The binder covers a mostly helical patch on the acyl-CoA dehydrogenase/oxidase C-terminal domain-containing protein from Pseudomonadota. Leucines, a methionine and a phenylalanine share this surface with several arginines and a glutamate.

The target sequence is: MKEYDLGFDDFHIDEAALLGGQPGAGFKQLMQTFESARIQTAARAVGVAQSALDLAFKYALDRQQFGKPIFSFERISGKIVMMAAEILAARQLTYFAARRKEMNARCDLEAGMAKLLAARVAWAAADNGLQIHGGNGFALEYPISRVLCDARILNIFEGAAEIQADIIARRLVPTK

The starting design, a helical minibinder of 69 residues, is: SDERPAFDAMVTILQTLMGLFEDGVISEEEYQAAVDVAQTLNFDERVELAAIGDGRAMLKRFEEIARQR

This is the structural model for those sequences.
């Protein structure tokens, strides 16, 4: 796991944001670092989402209401199926972006989309997992609340960065 | 927010292009050209393309849009 006691907290990202003119080799290297970081964050988000699914599925099979596992209720099983499908999509895009990065192929769109999708999926999976747990989801003995916190943190950091990236991209791309 | 439908459309488009590339239907050069066009799509174009259920039909539409740019 990569440590984050790096230059971002020590003003590193502020210097990159102030580069206005024609970027040099250092700017290109920084952009490659951001692509790798986006893919790594996407992979972490997929892991958080998978944890939420695993916990919710186990809970739904174990917890009984009206004499049967709550997974038997379509509202619960539907959420679990949706979570599984969304996690699969995020995982596939993340792995594709990683394969392109490993091959030194251009992957800026894939990395950005993977990060955005995986973060959204992680939040949705954690939220649905909490809803499946009902009132027990807030109890400390159920790990789902910690997974929700992990998913929230991922979306806070990604939301701010992605909003700025979207603003810049919209200025550089013709609209019609 | 209102950005979710455009983002979902973009995910669908990218997944289709990835599939075409991995299946060998399009080359690396064709894949990258399609990605470049996809980044220029406005909201309506993204929704239109994502609604095409067939990869070959989507690719044909990409080529039409590319000729206009």
């Amino acid at each position: 796991m990569k440590e984050y006691d790096l230059g971002f907290d020590d003003f590193h990202i502020d210097e990159a944001a102030l580069l206005g003119g024609q970027p040099g080799a250092g700017f290109k290297q920084l952009m490659q670092t951001f692509e790798s970081a986006r893919i790594q964050t996407a992979a972490r988000a997929v892991g958080v989402a998978q944890s939420a699914l695993d916990l919710a599925f186990k809970y739904a099979l174990d917890r009984q209401q009206f004499g049967k596992p709550i997974f038997s209720f379509e509202r619960i099983s539907g959420k679990i199926v949706m979570m599984a499908a969304e996690i699969l999509a995020a995982r596939q895009l993340t792995y594709f972006a990683a394969r392109r990065k490993e091959m030194n192929a251009r992957c800026d769109l894939e990395a950005g989309m993977a990060k955005l999708l995986a973060a959204r999926v992680a939040w949705a999976a954690a939220d649905n997992g909490l809803q499946i747990h009902g009132g027990n989801g807030f109890a400390l003995e159920y790990p789902i609340s910690r997974v929700l916190c992990d998913a929230r943190i991922l979306n806070i950091f990604e939301g701010a960065a992605e909003i700025q990236a979207d603003i810049i991209a919209r200025r550089l791309v013709p609209t019609k | 927010s209102d950005e979710r439908p455009a983002f979902d459309a973009m995910v669908t488009i990218l997944q289709t292009l990835m599939g075409l590339f991995e299946d060998g239907v399009i080359s690396e050069e064709e894949y990258q050209a399609a990605v470049d066009v996809a980044q220029t799509l406005n909201f309506d174009e993204r929704v239109e393309l994502a609604a095409i259920g067939d990869g070959r039909a989507m690719l044909k539409r990409f080529e039409e849009i590319a000729r206009q740019r």

The binder's first helix lies against target residues including L93, F96, M113 and L117, while its second reaches the target's R100, L109 and the loop bearing R106. All structures and binding outcomes here are computational predictions, and none has been measured. Each step alters the working design, the highest-ranked binder so far, and is compared with it.

## Step 1: position 15

Changing Q to L at position 15, in the first helix, is predicted to strengthen binding. The glutamine only grazes target A89, whereas the leucine rests against target L93, which binder M18 stops touching. A nonpolar side chain probably suits these nonpolar neighbours better than an amide does. L15 enters the working design.

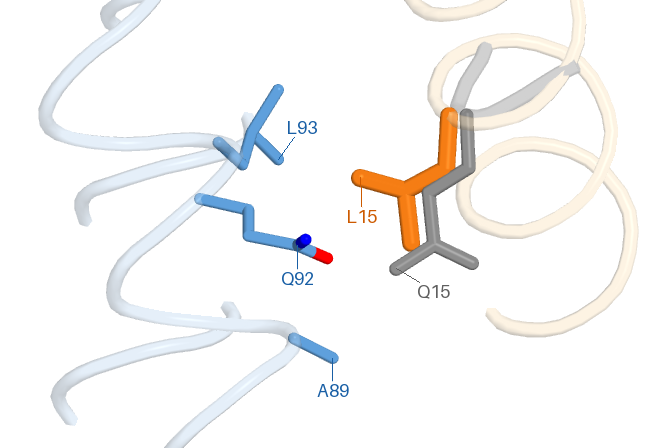
Q to L at position 15, with the old side chain gray, the new one orange, and target residues A89, Q92 and L93 blue. Throughout, dashed lines are the polar contacts of just the one model drawn; the text goes by what most predictions agree on, which may be fewer bonds.

## Step 2: position 36

With D to W at position 36, in the second helix, the modelled interface deteriorates. The aspartate forms a salt bridge with target R106, while the tryptophan finds no lasting partner. Binder Q32 also loses its packing against R106, and binder M18 shifts from target Q92 to L93. A looser hold on the arginine is the likely cost, and D36 stays.

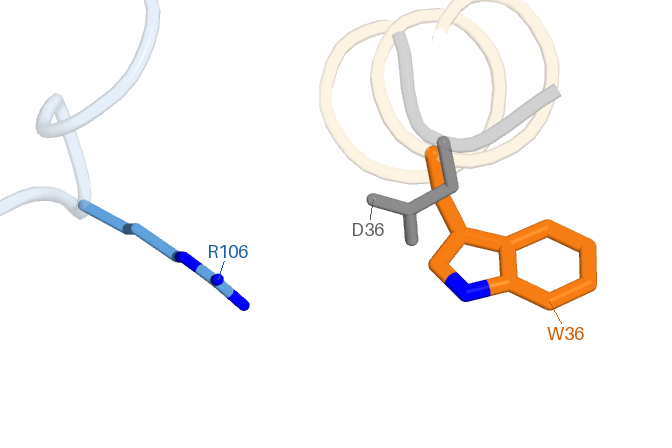
D to W at position 36, beside target R106.

## Step 3: positions 28 and 46

Combining E to K at position 28 with R to Y at position 46 brings a large predicted loss. In the working design, E28 of the second helix pairs with target R100, and R46 of the third brushes target R171. The variant cannot be placed reliably on the target. Repulsion between lysine and R100 is plausible, but this step cannot separate the substitutions. Neither is kept.

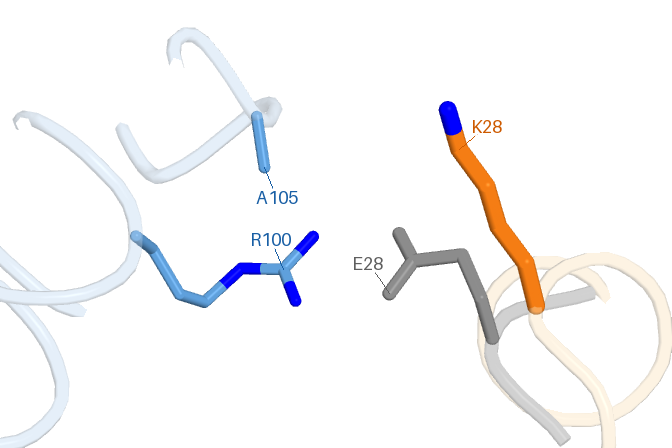
E to K at position 28, overlaid on the earlier pose, with target R100 and A105.

## Step 4: position 22

The variant with E to W at position 22 ranks far lower. This first-helix glutamate both lies against target F96 and forms a salt bridge with target R99. Tryptophan is bulkier and cannot supply the charge, although the variant's position is too uncertain to show which difference matters. E22 remains.

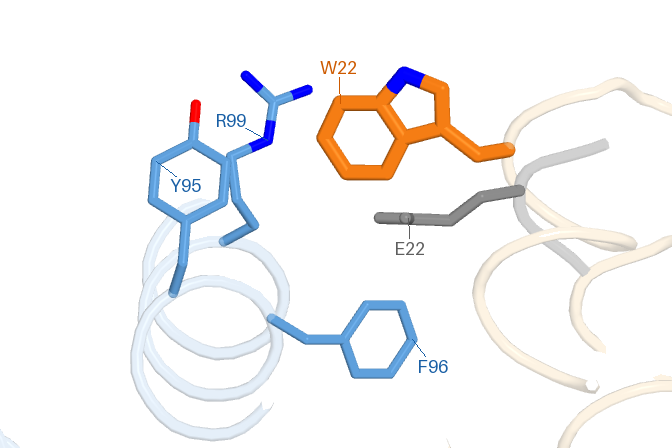
E to W at position 22, near target Y95, F96 and R99.

## Step 5: position 28

Changing E to D at position 28 is predicted to weaken binding greatly, and is discarded. Glutamate's salt bridge to target R100 gives way to a complex with no dependable arrangement. Aspartate keeps the negative charge but is one methylene shorter, which suggests that the acid needs glutamate's reach.

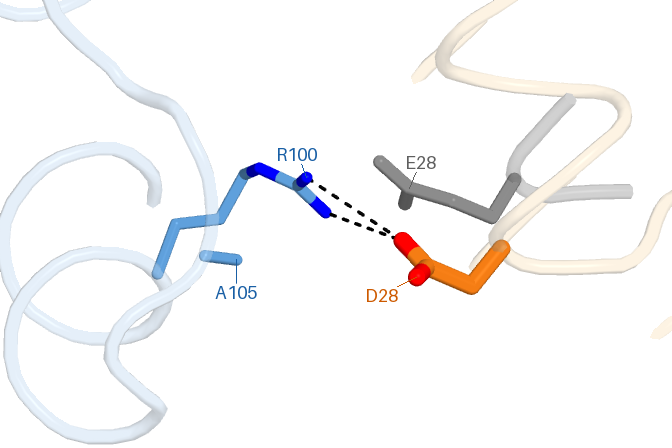
E to D at position 28, with target R100 and A105.

## Step 6: position 22

A large predicted loss follows from E to R at position 22. The arginine gives up the contacts with target F96 and R99 and merely skims target Q92. Elsewhere, binder M18 gains target L93 and binder T40 gains target P174, without making up the difference. Reversing the charge beside R99 probably turns attraction into repulsion, and the working design keeps E22.

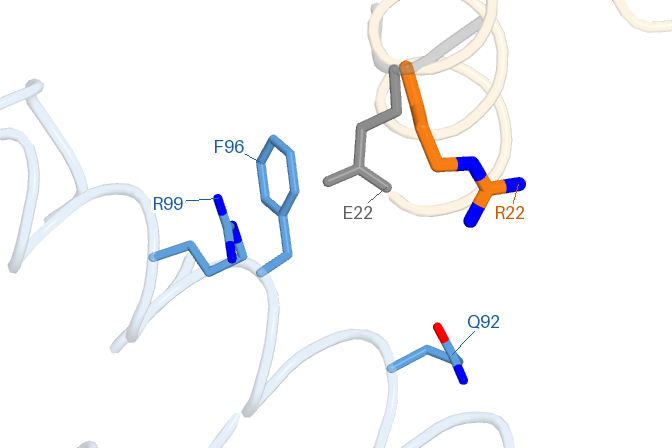
E to R at position 22, among target Q92, F96 and R99.

## Step 7: position 22

With E to L at position 22, the design ranks far lower and is set aside. No trustworthy binding arrangement emerges. Leucine could in principle sit against target F96, but it cannot pair with target R99, so nonpolar surface alone appears insufficient here.

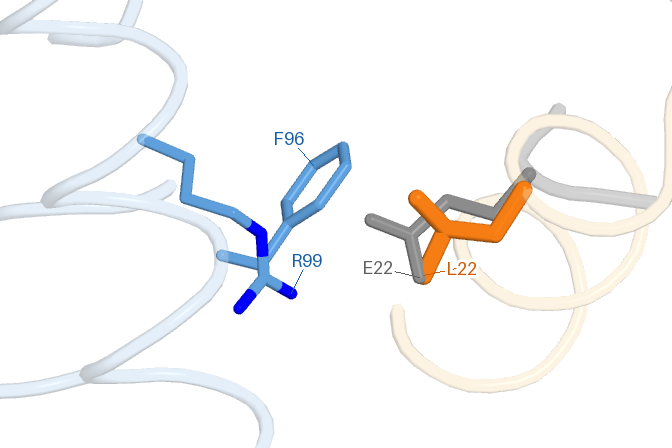
E to L at position 22, beside target F96 and R99.

## Step 8: position 38

The modelled interface improves with A to L at position 38, in the second helix. Alanine makes no persistent contact, while the longer leucine just reaches target L109. Binder M18 also moves from target Q92 to L93. The new contact is light, so part of the benefit may come from how the helices settle on the nonpolar surface. L38 is carried forward.

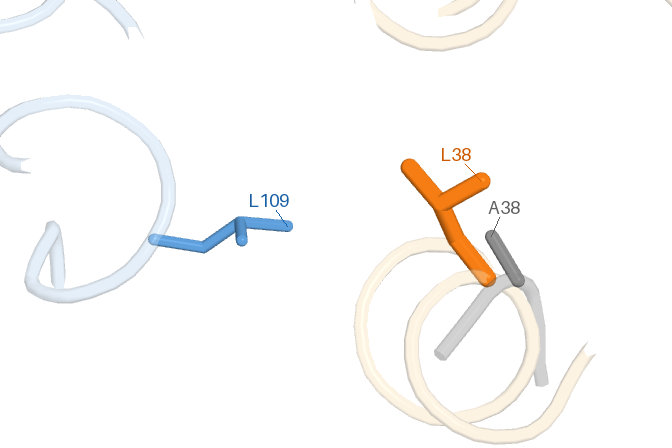
A to L at position 38, near target L109.

## Step 9: positions 32 and 39

Together, Q to F at position 32 and Q to Y at position 39 are predicted to weaken binding severely. In the working design's second helix, Q32 lies against target R106 and hydrogen-bonds to it, and Q39 touches target L109. With both aromatic rings present, the binder has no reliable placement. Added bulk or the lost hydrogen bond could be responsible, but neither substitution can be singled out. Both are dropped.

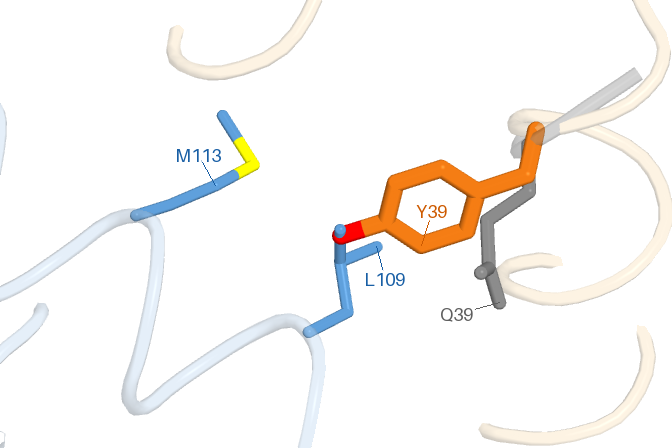
Q to Y at position 39, overlaid on the earlier pose, with target L109 and M113.

## Step 10: position 21

Changing F to Y at position 21, in the first helix, leaves the ranking essentially unchanged. Either ring rests against target F96, although binder L15 loses touch with target L93 in the variant. The added hydroxyl seems tolerated without offering an advantage, and F21 is retained.

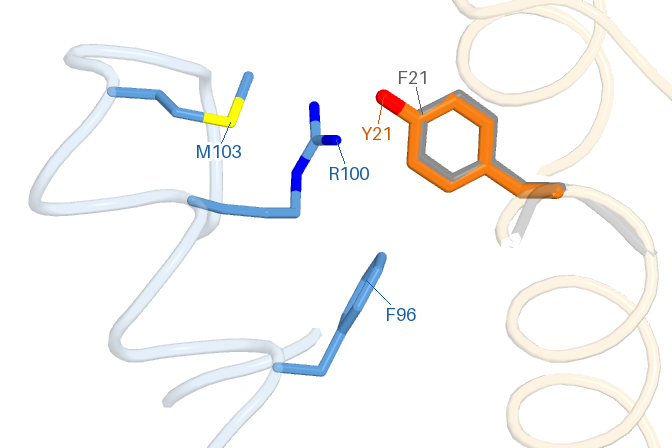
F to Y at position 21, with the old binder overlaid on the new pose near target F96, R100 and M103.

## Step 11: position 28

The substitution of E to L at position 28 produces a large predicted loss and is not adopted. Leucine cannot replace the salt bridge to target R100, and the binder's placement becomes uncertain. Taken with the aspartate result, this suggests that the site needs both charge and length.

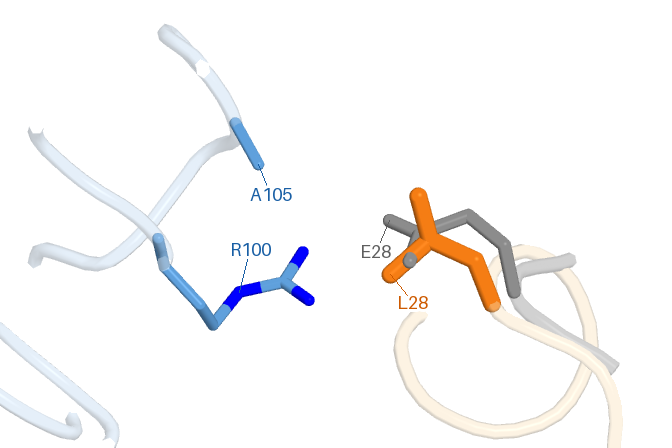
E to L at position 28, overlaid on the earlier pose, with target R100 and A105.

## Step 12: position 8

The design ranks lower with D to N at position 8, in the first helix. Aspartate forms a salt bridge with target R120, whereas asparagine makes only glancing contact with it. Because the side chains are nearly the same size, the missing charge is the likeliest explanation. D8 stays.

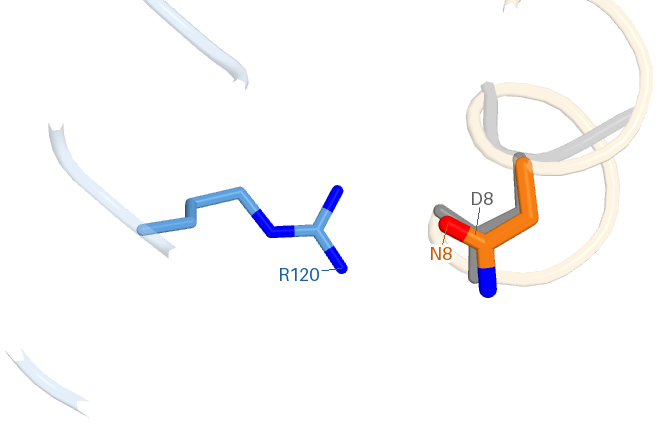
D to N at position 8, with the old binder overlaid on the new pose beside target R120.

## Step 13: position 7

Changing F to W at position 7 is predicted to weaken binding. This first-helix phenylalanine nestles among target M113, L116, L117 and R120. Tryptophan keeps only M113 and L116, and binder L14 loses contact with target E110. The larger ring apparently fits the site less well, so F7 is kept.

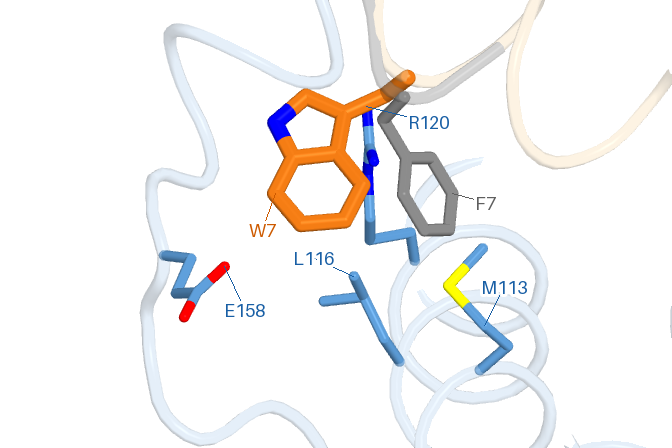
F to W at position 7, with the old binder overlaid on the new pose among target M113, L116, R120 and E158.

## Step 14: position 32

A predicted gain comes with Q to D at position 32. Glutamine lies against target R106 and hydrogen-bonds to it. Aspartate instead forms a salt bridge with target R100, while holding R106 through a backbone hydrogen bond. A negative charge probably complements these arginines better than a neutral amide, and D32 joins the working design.

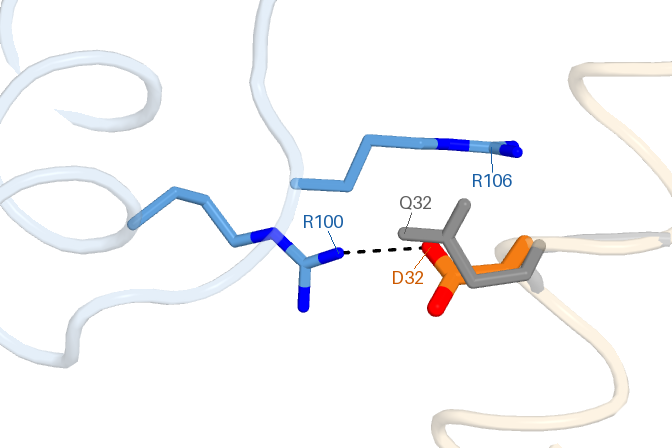
Q to D at position 32, with the old binder overlaid on the new pose near target R100 and R106.

## Step 15: position 63

With E to R at position 63, predicted binding stays about level. Neither side chain makes sustained contact with the target from this site in the fourth helix, which may explain why a charge reversal matters so little. The working design retains E63.

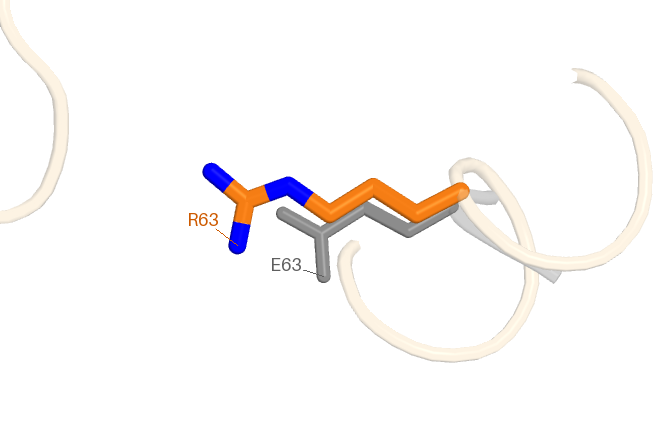
E to R at position 63, with no target residue close enough to draw.

## Step 16: position 8

The modelled interface deteriorates with D to Y at position 8. Tyrosine leans against target L117, but the salt bridge to target R120 disappears. As with asparagine, losing the charge seems costly, and the new packing does not repay it. D8 is kept.

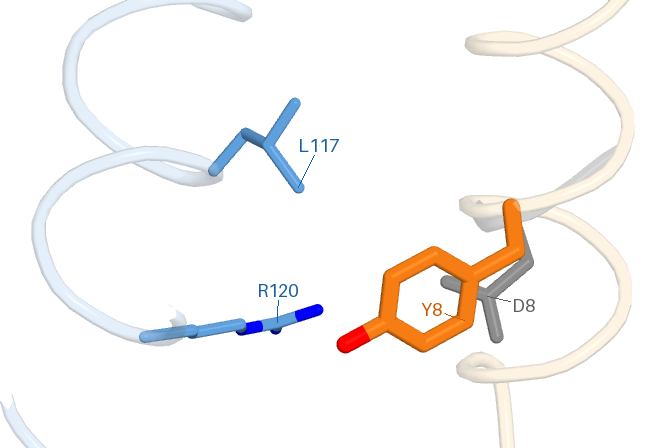
D to Y at position 8, with target L117 and R120.

## Step 17: position 22

Changing E to P at position 22 sends the design far lower in the ranking. Proline holds neither F96 nor R99 of the target. Binder L14 and V35 also lose target E110 and L109, respectively, while binder M18 gains target Q92. Besides removing the charge, proline may distort the first helix, since it lacks a backbone amide hydrogen. E22 remains.

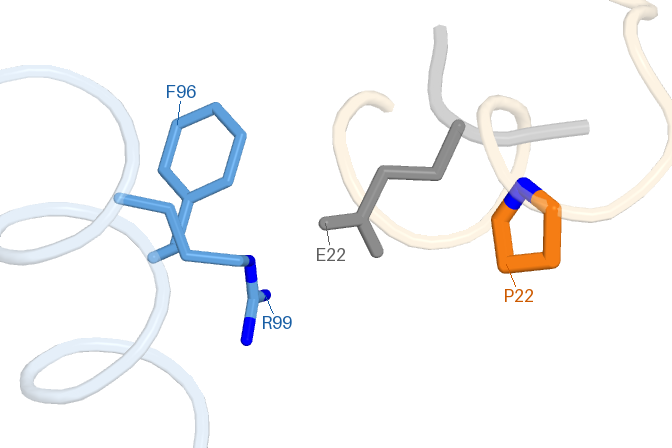
E to P at position 22, beside target F96 and R99.

## Step 18: positions 2 and 5

Pairing D to R at position 2 with P to E at position 5 is predicted to strengthen binding. Neither position engages the target steadily before or after, so contacts do not explain the gain. The start of the first helix may become more stable, but neither substitution can be credited alone. Both are kept.

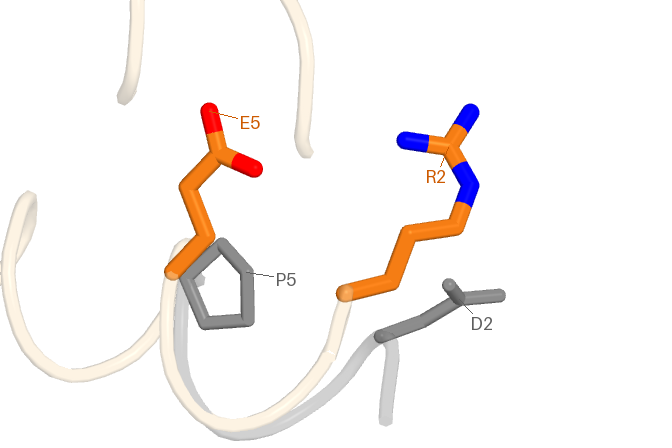
D to R at position 2 and P to E at position 5, with no target residue close enough to draw.

## The resulting design

The best design overall carries R2, E5, L15, D32 and L38. It ranks far higher than the start, and its interface is predicted with confidence.

Its sequence is: SREREAFDAMVTILLTLMGLFEDGVISEEEYDAAVDVLQTLNFDERVELAAIGDGRAMLKRFEEIARQR

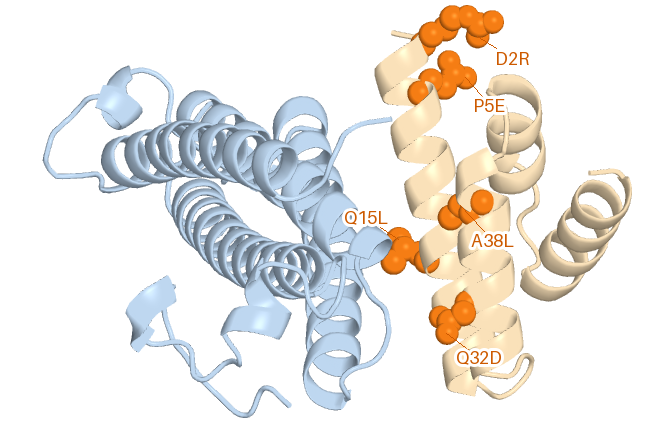
The final complex, with the target pale blue, the binder pale orange, and side chains that differ from the start as orange spheres.

Against this target, the predictions favor a nonpolar binder face supported by acidic side chains. On the first helix, F7, M10, V11, L14, L15, M18 and F21 cover the target surface around L93, F96, M113 and L117. On the second, Y31 lies against target F96 and hydrogen-bonds to target E110, while V35 and Q39 meet target L109. Leucine is favored over the starting residues at positions 15 and 38, phenylalanine over tryptophan at 7, and either phenylalanine or tyrosine serves at 21.

The binder's acids pair with the target's arginines: D8 with R120, E22 with R99, E28 and D32 with R100, and D36 with R106. Glutamate appears especially important at positions 22 and 28, where every variant tried brings a large predicted loss. The predictions argue against neutralizing or reversing these charges, trading them for hydrophobic bulk, shortening the acid at 28, or introducing aromatic rings at 32 and 39 together.